# Fitting a helical minibinder to the sheet of an ACT domain protein

The starting design is a minibinder of 63 residues whose helices lie against the strands and adjoining loops of an ACT domain-containing protein from Bacillota. All structures and binding outcomes described here are computed predictions, not measurements.

Target sequence, possibly one domain of the protein: MLINQLSVFIQNKKGHLSKITKVLKDADVDIRAISVFDSAEFGILRIVVDKPEIGAEALKAAGHVVKQSYVLAVDPSDKIGSLYDIFTLLSENDVNVEYVYSFVMPSNQGSPLIILKADDQEKALALLSASDFNLIPKELVYNAH

Starting binder sequence: SVPEKVEKFIEENEDILSEKIFEIVVFYYKGDLDSAKKKSSSLNSKESELVKELLEILKLDEN

Computed backbone of the complex, before any changes:
């Protein structure tokens, strides 16, 4: 269930996102989800791809600093308040959500999904697995078309 | 330059560095001290030292 996210340290230089995405393109690595957490001078590019080990190696070979973080993919459904319910479930059980970002898969009828990172991912996985919320298996995220 | 010093620091410490360390430094740089403090509570002493060193590198080049 845990998805291998690539976390790329970026410095605010002209064209840095283009350079990073070109490295992935040239390695035949497809991006499933992307998010930027940045300041004026540097940041973290968070990327979920179909082939995370190949993507990590290609980015490292191109001189980028890459870390791997393990995240969950959750379908919050279309119901109003689903995100509130997810966050409340986790917080009431002492699990802190560190960040989220959205993505879309064609196989999910175009409905938004979220990438979620918690401080205790094993506990988050257990709580969400026991809930009515759908966890998206990593294989579906990697093999999305 | 600051980018070169940051790159060198990261290369020298790659095995120990984590995304959490970079997040904390970004929060400090944005002035979000509450988030920086909250994230720092889970650091071991080695990780805390890395945050301190990276913040120092960034401050030297801001002046």
């Amino acid at each position: 269930m845990l998805i291998n996210q690539l976390s790329v340290f970026i410095q605010n230089k002209k064209g840095h996102l283009s350079k990073i995405t070109k490295v992935l393109k040239d390695a035949d690595v497809d991006i499933r989800a992307i998010s930027v957490f940045d300041s004026a001078e540097f940041g973290i590019l968070r990327i979920v791809v179909d082939k995370p080990e190949i993507g990590a190696e290609a980015l490292k070979a191109a001189g980028h600093v890459v870390k791997q973080s393990y995240v969950l993919a959750v379908d919050p459904s279309d119901k109003i308040g689903s995100l509130y319910d997810i966050f409340t479930l986790l917080s009431e059980n002492d699990v802190n959500v560190e960040y989220v970002y959205s993505f879309v898969m064609p196989s999910n009828q175009g409905s938004p999904l979220i990438i979620l990172k918690a401080d205790d991912q094993e506990k988050a996985l257990a709580l969400l697995s026991a809930s009515d919320f759908n966890l998206i298996p990593k294989e579906l995220v990697y093999n999305a078309h | 330059s600051v980018p070169e010093k940051v790159e060198k620091f990261i290369e020298e410490n790659e095995d120990i560095l984590s995304e959490k360390i970079f997040e904390i430094v970004v929060f400090y740089y944005k002035g979000d001290l509450d988030s920086a403090k909250k994230k720092s509570s889970s650091l071991n002493s080695k990780e805390s030292e890395l945050v301190k060193e990276l913040l120092e590198i960034l401050k030297l080049d801001e002046n």

Helix 2 of the binder supplies most of the interface. Its F22, V25, V26, F27 and Y29 cover a hydrophobic patch formed by target F9, F37, F42 and I44, while its E19 and E23 form salt bridges with target R46. Helix 1 runs past target F9 and V65. From helix 3, binder K39 pairs with target E98, and from helix 4, binder L58 reaches target F42.

## The helix 2 face and the helix 1 flank

Each mutant is compared with the parent sequence, meaning the best design so far. The first, E23L, replaces a binder glutamate that lies against target F37 and I44 and pairs with R46, but also sits near the like charge of target E98. The E23L variant is predicted to be a weaker binder than the parent sequence. It cannot be placed on the target with confidence. Leucine might suit the hydrophobic neighbours, but that apparently does not repay the loss of the salt bridge.

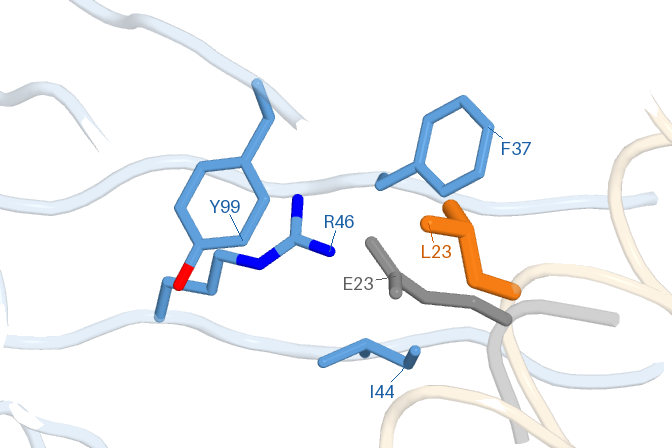
E23L is shown with the old side chain in gray, the new one in orange, and target F37, I44, R46 and Y99 in blue. The close-ups each come from a single predicted structure, whose polar contacts are dashed; only those that persist from model to model count as bonds in the text.

The substitution I10W enlarges a helix 1 side chain that touches target F9 and V65. Modelled binding of this mutant is on par with that of the parent sequence. Tryptophan meets the same target residues, which suggests that the site has room for a large ring but offers it nothing extra. Isoleucine stays.

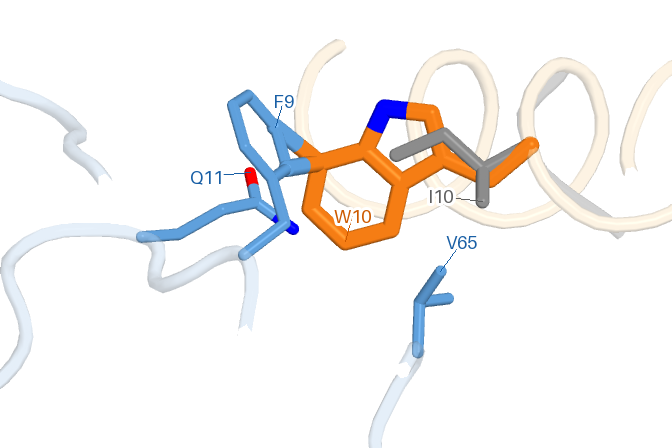
I10W is shown beside target F9, Q11 and V65.

V26E puts a negative charge on helix 2, where valine contacts target F37, D38 and F42. For this variant, the predicted strength of binding persists. The pose shifts, and the glutamate lies against target F37 and I44 and forms a salt bridge with R46. Contacts change elsewhere too: binder E7 reaches target Q11, for example, while binder F27 leaves target F37. Gains and losses seem to cancel, and the substitution is not kept.

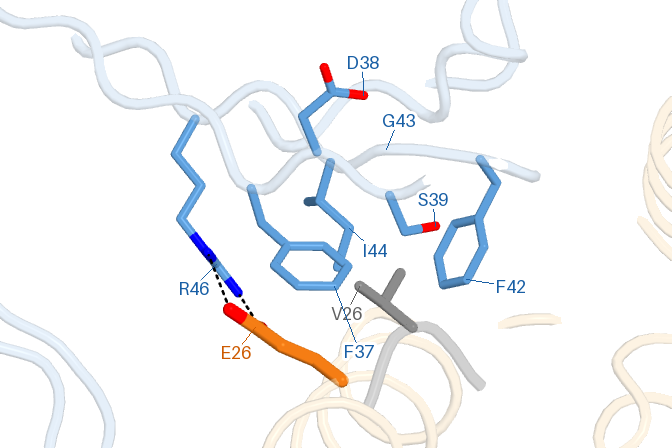
V26E is shown among target F37, D38, S39, F42, G43, I44 and R46.

D15E lengthens an acidic residue of helix 1 that has no lasting contact with the target. The mutant is predicted to be no different from the parent sequence in binding. Glutamate finds no partner either, as seems reasonable for a conservative change outside the interface, and aspartate remains.

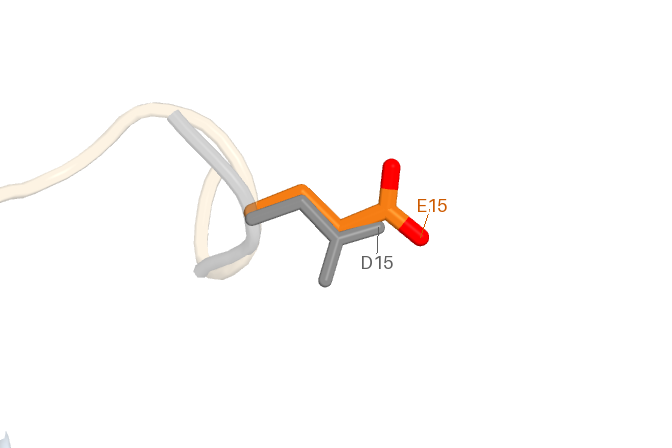
D15E is shown with no target residue near enough to be drawn.

## The patch around target F9 and F42

V6F places an aromatic ring on helix 1, where valine rests against target F9. Computed binding of this variant is stronger than that of the parent sequence. The phenylalanine contacts target F42 instead, while binder E7 gains a salt bridge with target K13 and binder E14 meets target V65. The longer side chain probably helps seat the helix by reaching another aromatic ring. V6F is carried forward.

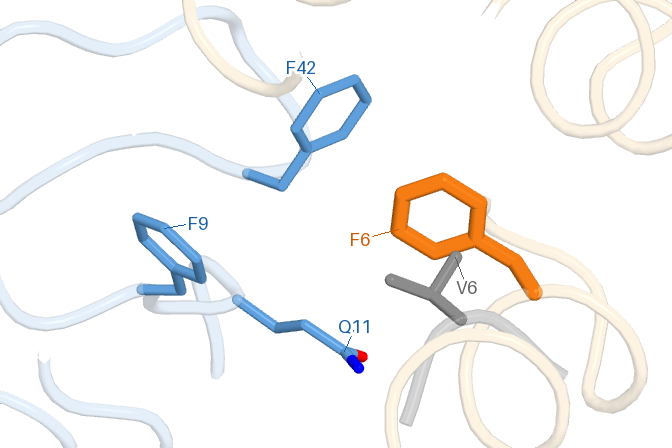
V6F is shown beside target F9, Q11 and F42.

F22M exchanges a ring for a flexible thioether at a helix 2 position that touches target F9 and I44. For this variant, the predicted strength of binding grows greatly. Methionine keeps both contacts and adds target F42, while binder V2 also reaches that ring and binder V26 reaches target S39. A pliable chain may follow this uneven surface better than a rigid ring can. The parent sequence becomes V6F/F22M.

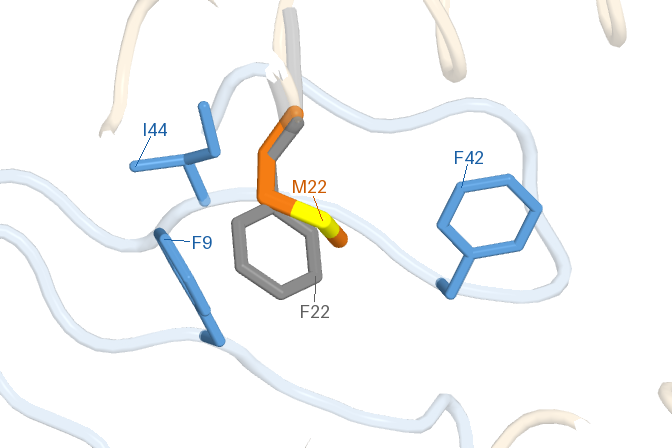
F22M is shown among target F9, F42 and I44.

## From target F37 through the loop to R46

Y29W enlarges the helix 2 residue that lies over target S39, E41 and F42. The Y29W variant is predicted to be a much weaker binder than the parent sequence. Tryptophan touches the same residues, although binder V26 loses target S39 and binder E23 comes close to the like charge of target E98. The bulkier ring may displace the helix, but these modest changes do not fully explain so large a loss.

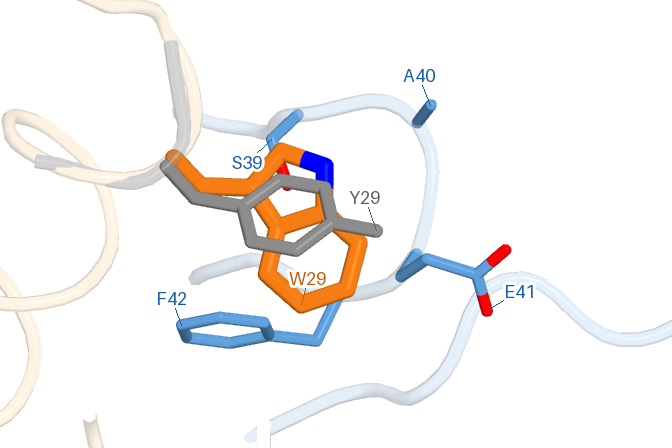
Y29W is shown against target S39, A40, E41 and F42.

V26K introduces a positive charge where the binder's valine now contacts target F37, D38, S39 and F42. Binding of this mutant is computed to be far weaker than that of the parent sequence. No reliable bound arrangement emerges. Glutamate was tolerated here in the starting design, so the sign of the charge probably matters: target R46 can pair with an acid but would repel a lysine.

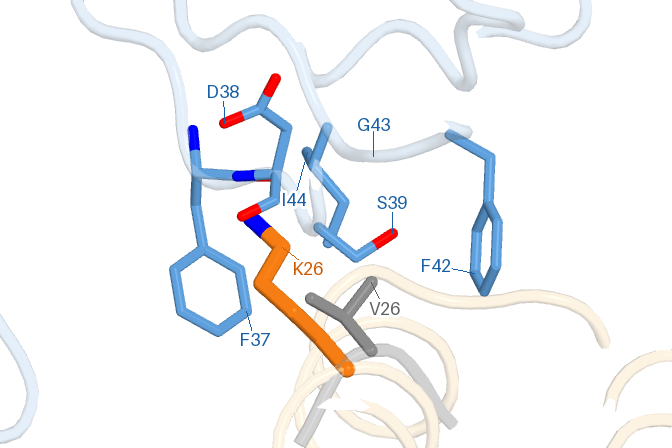
V26K is laid onto the earlier design's pose, with target F37, D38, S39, F42, G43 and I44.

E23Y puts an aromatic residue in place of the binder glutamate that touches target F37 and I44 and pairs with R46. The expected strength of binding shrinks sharply. The mutant's position on the target is uncertain, so no new contacts can be assigned. Tyrosine and leucine differ in shape but both lack the negative charge, which points to the salt bridge as the feature that matters.

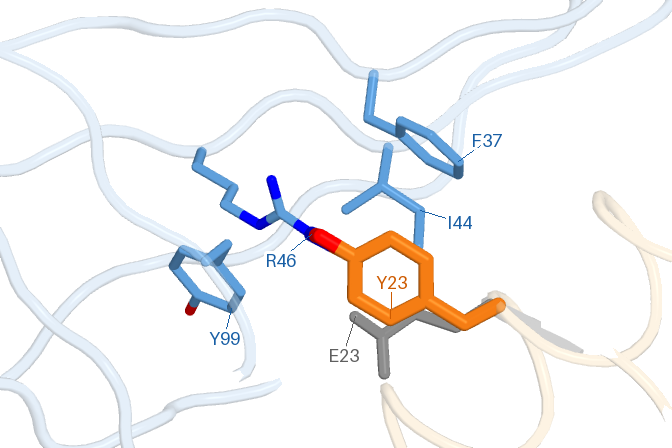
E23Y is shown beside target F37, I44, R46 and Y99.

## The side chains surrounding target F42

L58H alters the helix 4 leucine that leans on target F42. This variant is modelled as a much weaker binder than the parent sequence. Histidine leaves that ring and only grazes target E41, while binder V2 loses target F42 and binder V26 and Y29 lose target S39. The more polar side chain likely fails to complete the hydrophobic cluster around the target's phenylalanine.

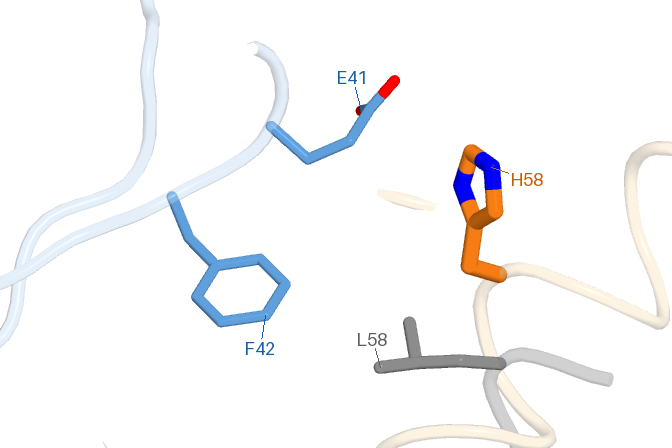
L58H is shown near target E41 and F42.

Y29F removes only the hydroxyl from the binder tyrosine that covers target S39, E41 and F42. Predicted binding is far weaker than that of the parent sequence. Phenylalanine keeps target S39 and E41 but loses F42. Taken with Y29W, this suggests that the site prefers both the size and the polar tip of tyrosine. The tyrosine hydrogen-bonds to target E41 in the starting design, but that bond is not evident in the parent sequence, so its loss is an uncertain explanation.

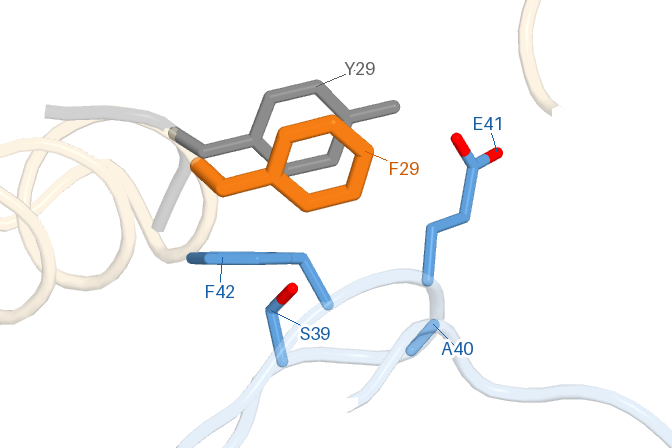
Y29F is shown against target S39, A40, E41 and F42.

F6W enlarges the helix 1 ring that contacts target F42. For this mutant, the computed strength of binding falls steeply. Tryptophan retains that contact and adds target Q11, but binder V2 and M22 both lose their hold on target F42. The larger ring may crowd its neighbours away from their shared partner.

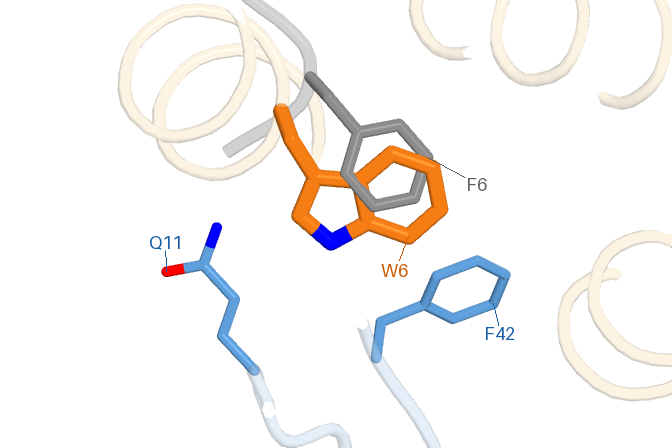
F6W is shown beside target Q11 and F42.

F6M replaces the same binder ring, which rests on target F42, with a flexible chain. The F6M variant is predicted to be a weaker binder than the parent sequence. Methionine touches target Q11 and F42, while several contacts lapse elsewhere, including those of binder V2 with target F42 and binder E19 with target S7. Compared with valine, tryptophan and methionine, phenylalanine seems to offer the most suitable balance of reach, bulk and rigidity.

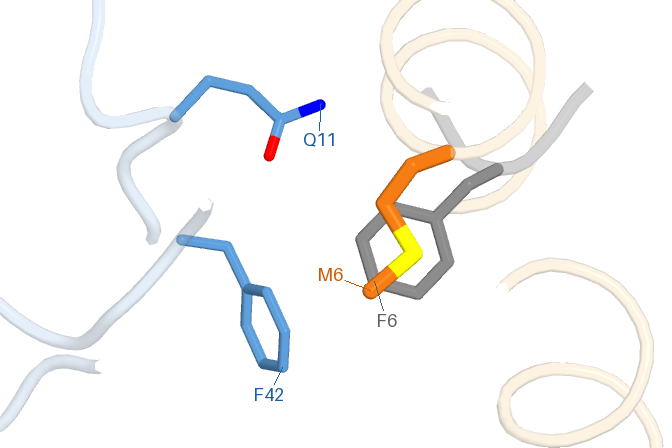
F6M is shown beside target Q11 and F42.

## The rim of the interface

K39V shortens and neutralizes the helix 3 lysine that forms a salt bridge with target E98. Modelled binding of this variant is far weaker than that of the parent sequence. Valine makes no lasting contact with the target. The charge pair probably anchors this side of the binder, and it may also offset the acidity of binder E23 nearby.

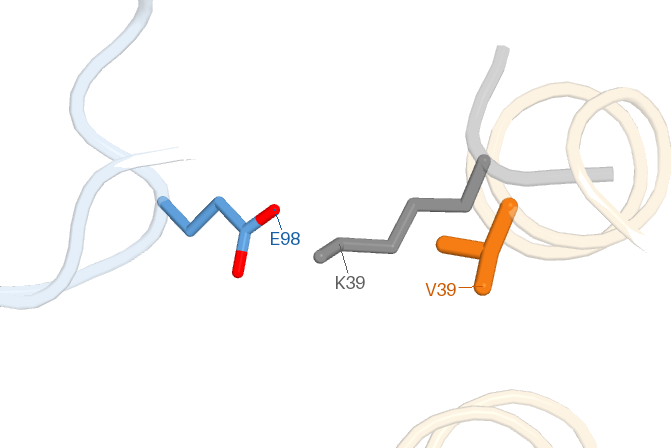
K39V is shown with target E98.

L17I changes the branching of a residue in the loop between helices 1 and 2, where leucine makes a backbone hydrogen bond to target K67. For this variant, the predicted strength of binding grows. Isoleucine preserves the hydrogen bond and also touches target F9. Branching closer to the backbone appears to bring hydrophobic surface against that ring without disturbing other contacts. The parent sequence becomes V6F/L17I/F22M.

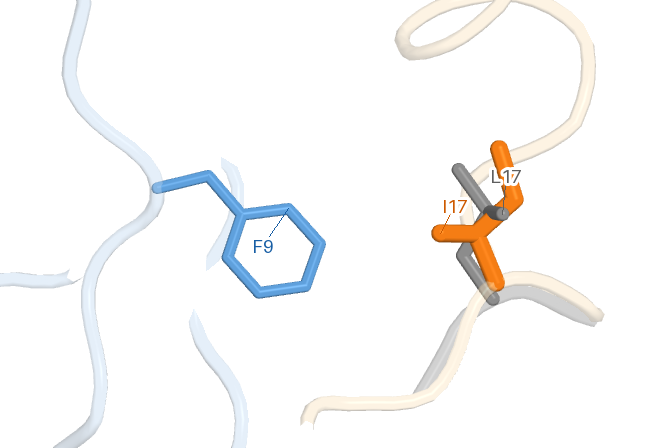
L17I is shown beside target F9.

P3A replaces a proline near the binder's N terminus, which touches target Q11 in the starting design but has no consistent partner in the parent sequence. The mutant is predicted to be a much weaker binder. Alanine only brushes target Q11, and binder V2 loses target F42. Proline restricts the backbone, so its role may be to hold the neighbouring valine in place.

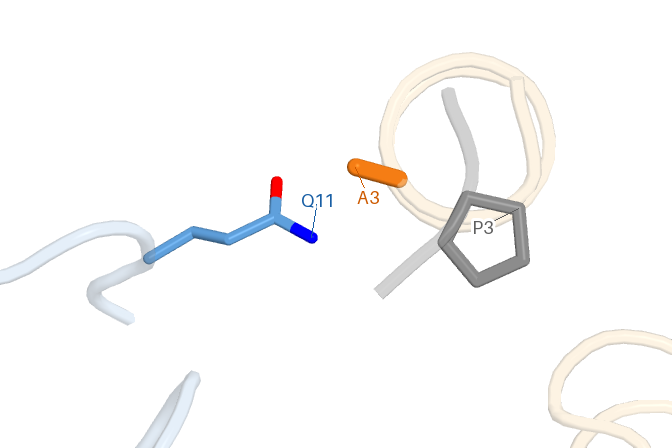
P3A is shown near target Q11.

Y29F is now made in the parent sequence that carries L17I, where the tyrosine still covers target S39, E41 and F42. Computed binding is far weaker than that of the parent sequence. This time phenylalanine keeps target E41 and F42 and loses S39, and new contacts from binder K30 to target F37 and D38 evidently do not compensate. In both backgrounds the ring covers less of the site and binder V2 leaves target F42, suggesting that the hydroxyl helps position this end of the interface.

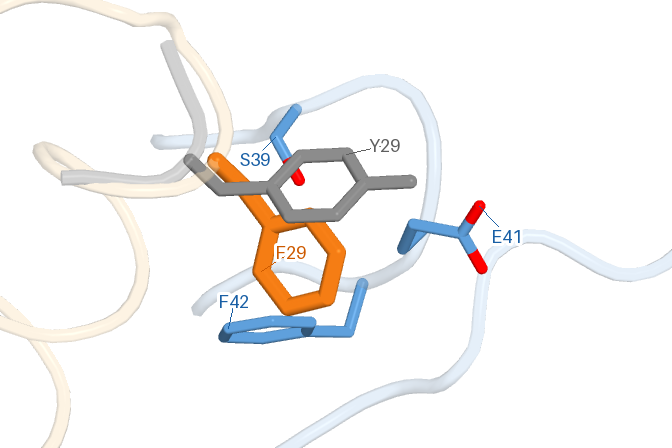
Y29F is shown against target S39, E41 and F42.

F27Y adds a hydroxyl to the helix 2 ring that lies against target F37. For this variant, the expected strength of binding holds about steady. Tyrosine makes the same contact and no new one, so its hydroxyl probably faces solvent. Phenylalanine is retained.

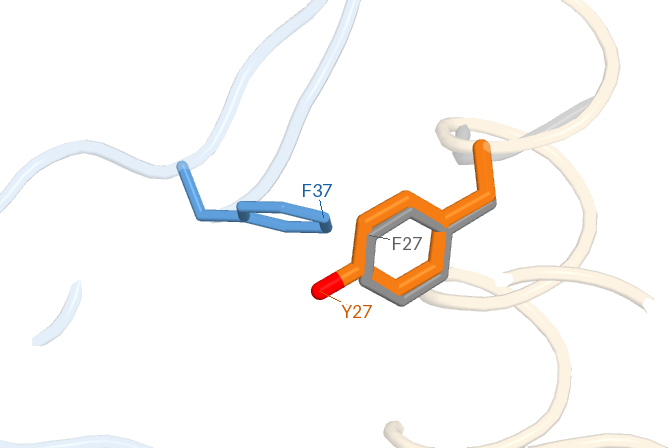
F27Y is shown beside target F37.

E14K reverses the charge of a helix 1 residue that touches target V65 and makes a backbone hydrogen bond to target K67. The variant is predicted to bind much as the parent sequence does. Lysine preserves both interactions, presumably because neither depends on the charge at the tip of the side chain. The substitution is not carried forward.

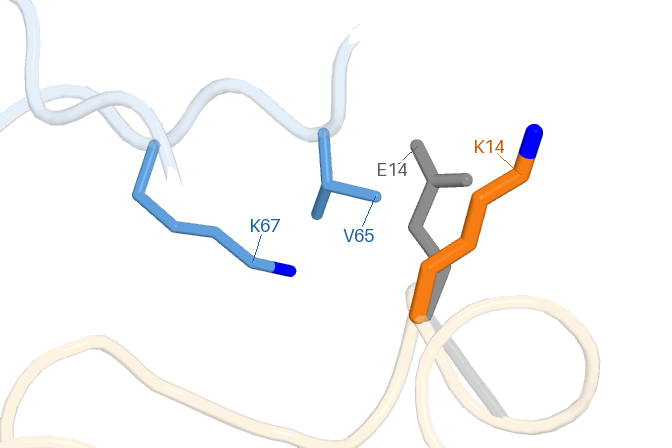
E14K is shown with target V65 and K67.

## The interface as a whole

The best design overall is V6F/L17I/F22M, which has a confidently modelled interface and is predicted to bind far more strongly than the starting design.

Final binder sequence: SVPEKFEKFIEENEDIISEKIMEIVVFYYKGDLDSAKKKSSSLNSKESELVKELLEILKLDEN

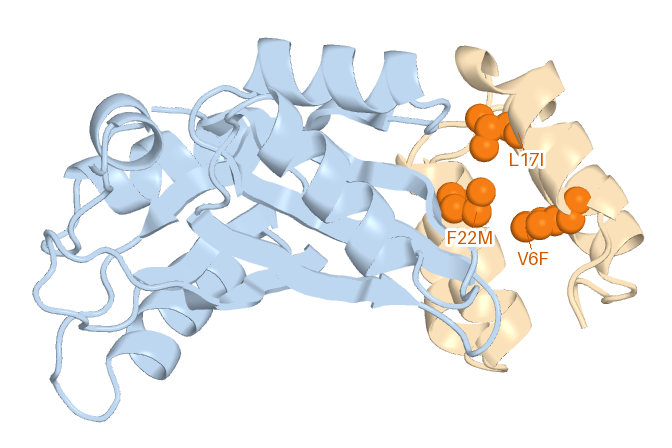
The whole final complex is shown with the target in pale blue, the binder in pale orange, and the side chains that differ from the start as orange spheres.

The predictions favor a closely fitted hydrophobic cover over target F9, F37, F42 and I44. Target F42 is the focus, surrounded by binder V2, F6, M22, V25, V26, Y29 and L58. Shape appears to count for more than bulk. Among the binder residues tried, the preferred ones are phenylalanine at position 6, β-branched isoleucine at 17, flexible methionine at 22, tyrosine with its hydroxyl at 29 and nonpolar leucine at 58. Proline at 3 seems to support this cluster indirectly.

Around that core, the predictions favor complementary charges: binder E23 opposite target R46, and binder K39 opposite target E98. Binder E19 also pairs with target R46 and hydrogen-bonds to target S7 and S69, although no mutant tests its contribution. Binder positions 10, 14, 15 and 27 accept the substitutions tried with little predicted effect. The changes to avoid, on the same computed evidence, are removing the charge at binder position 23 or 39, placing a positive charge at 26, making 58 polar, replacing P3 or Y29, and enlarging F6 to tryptophan.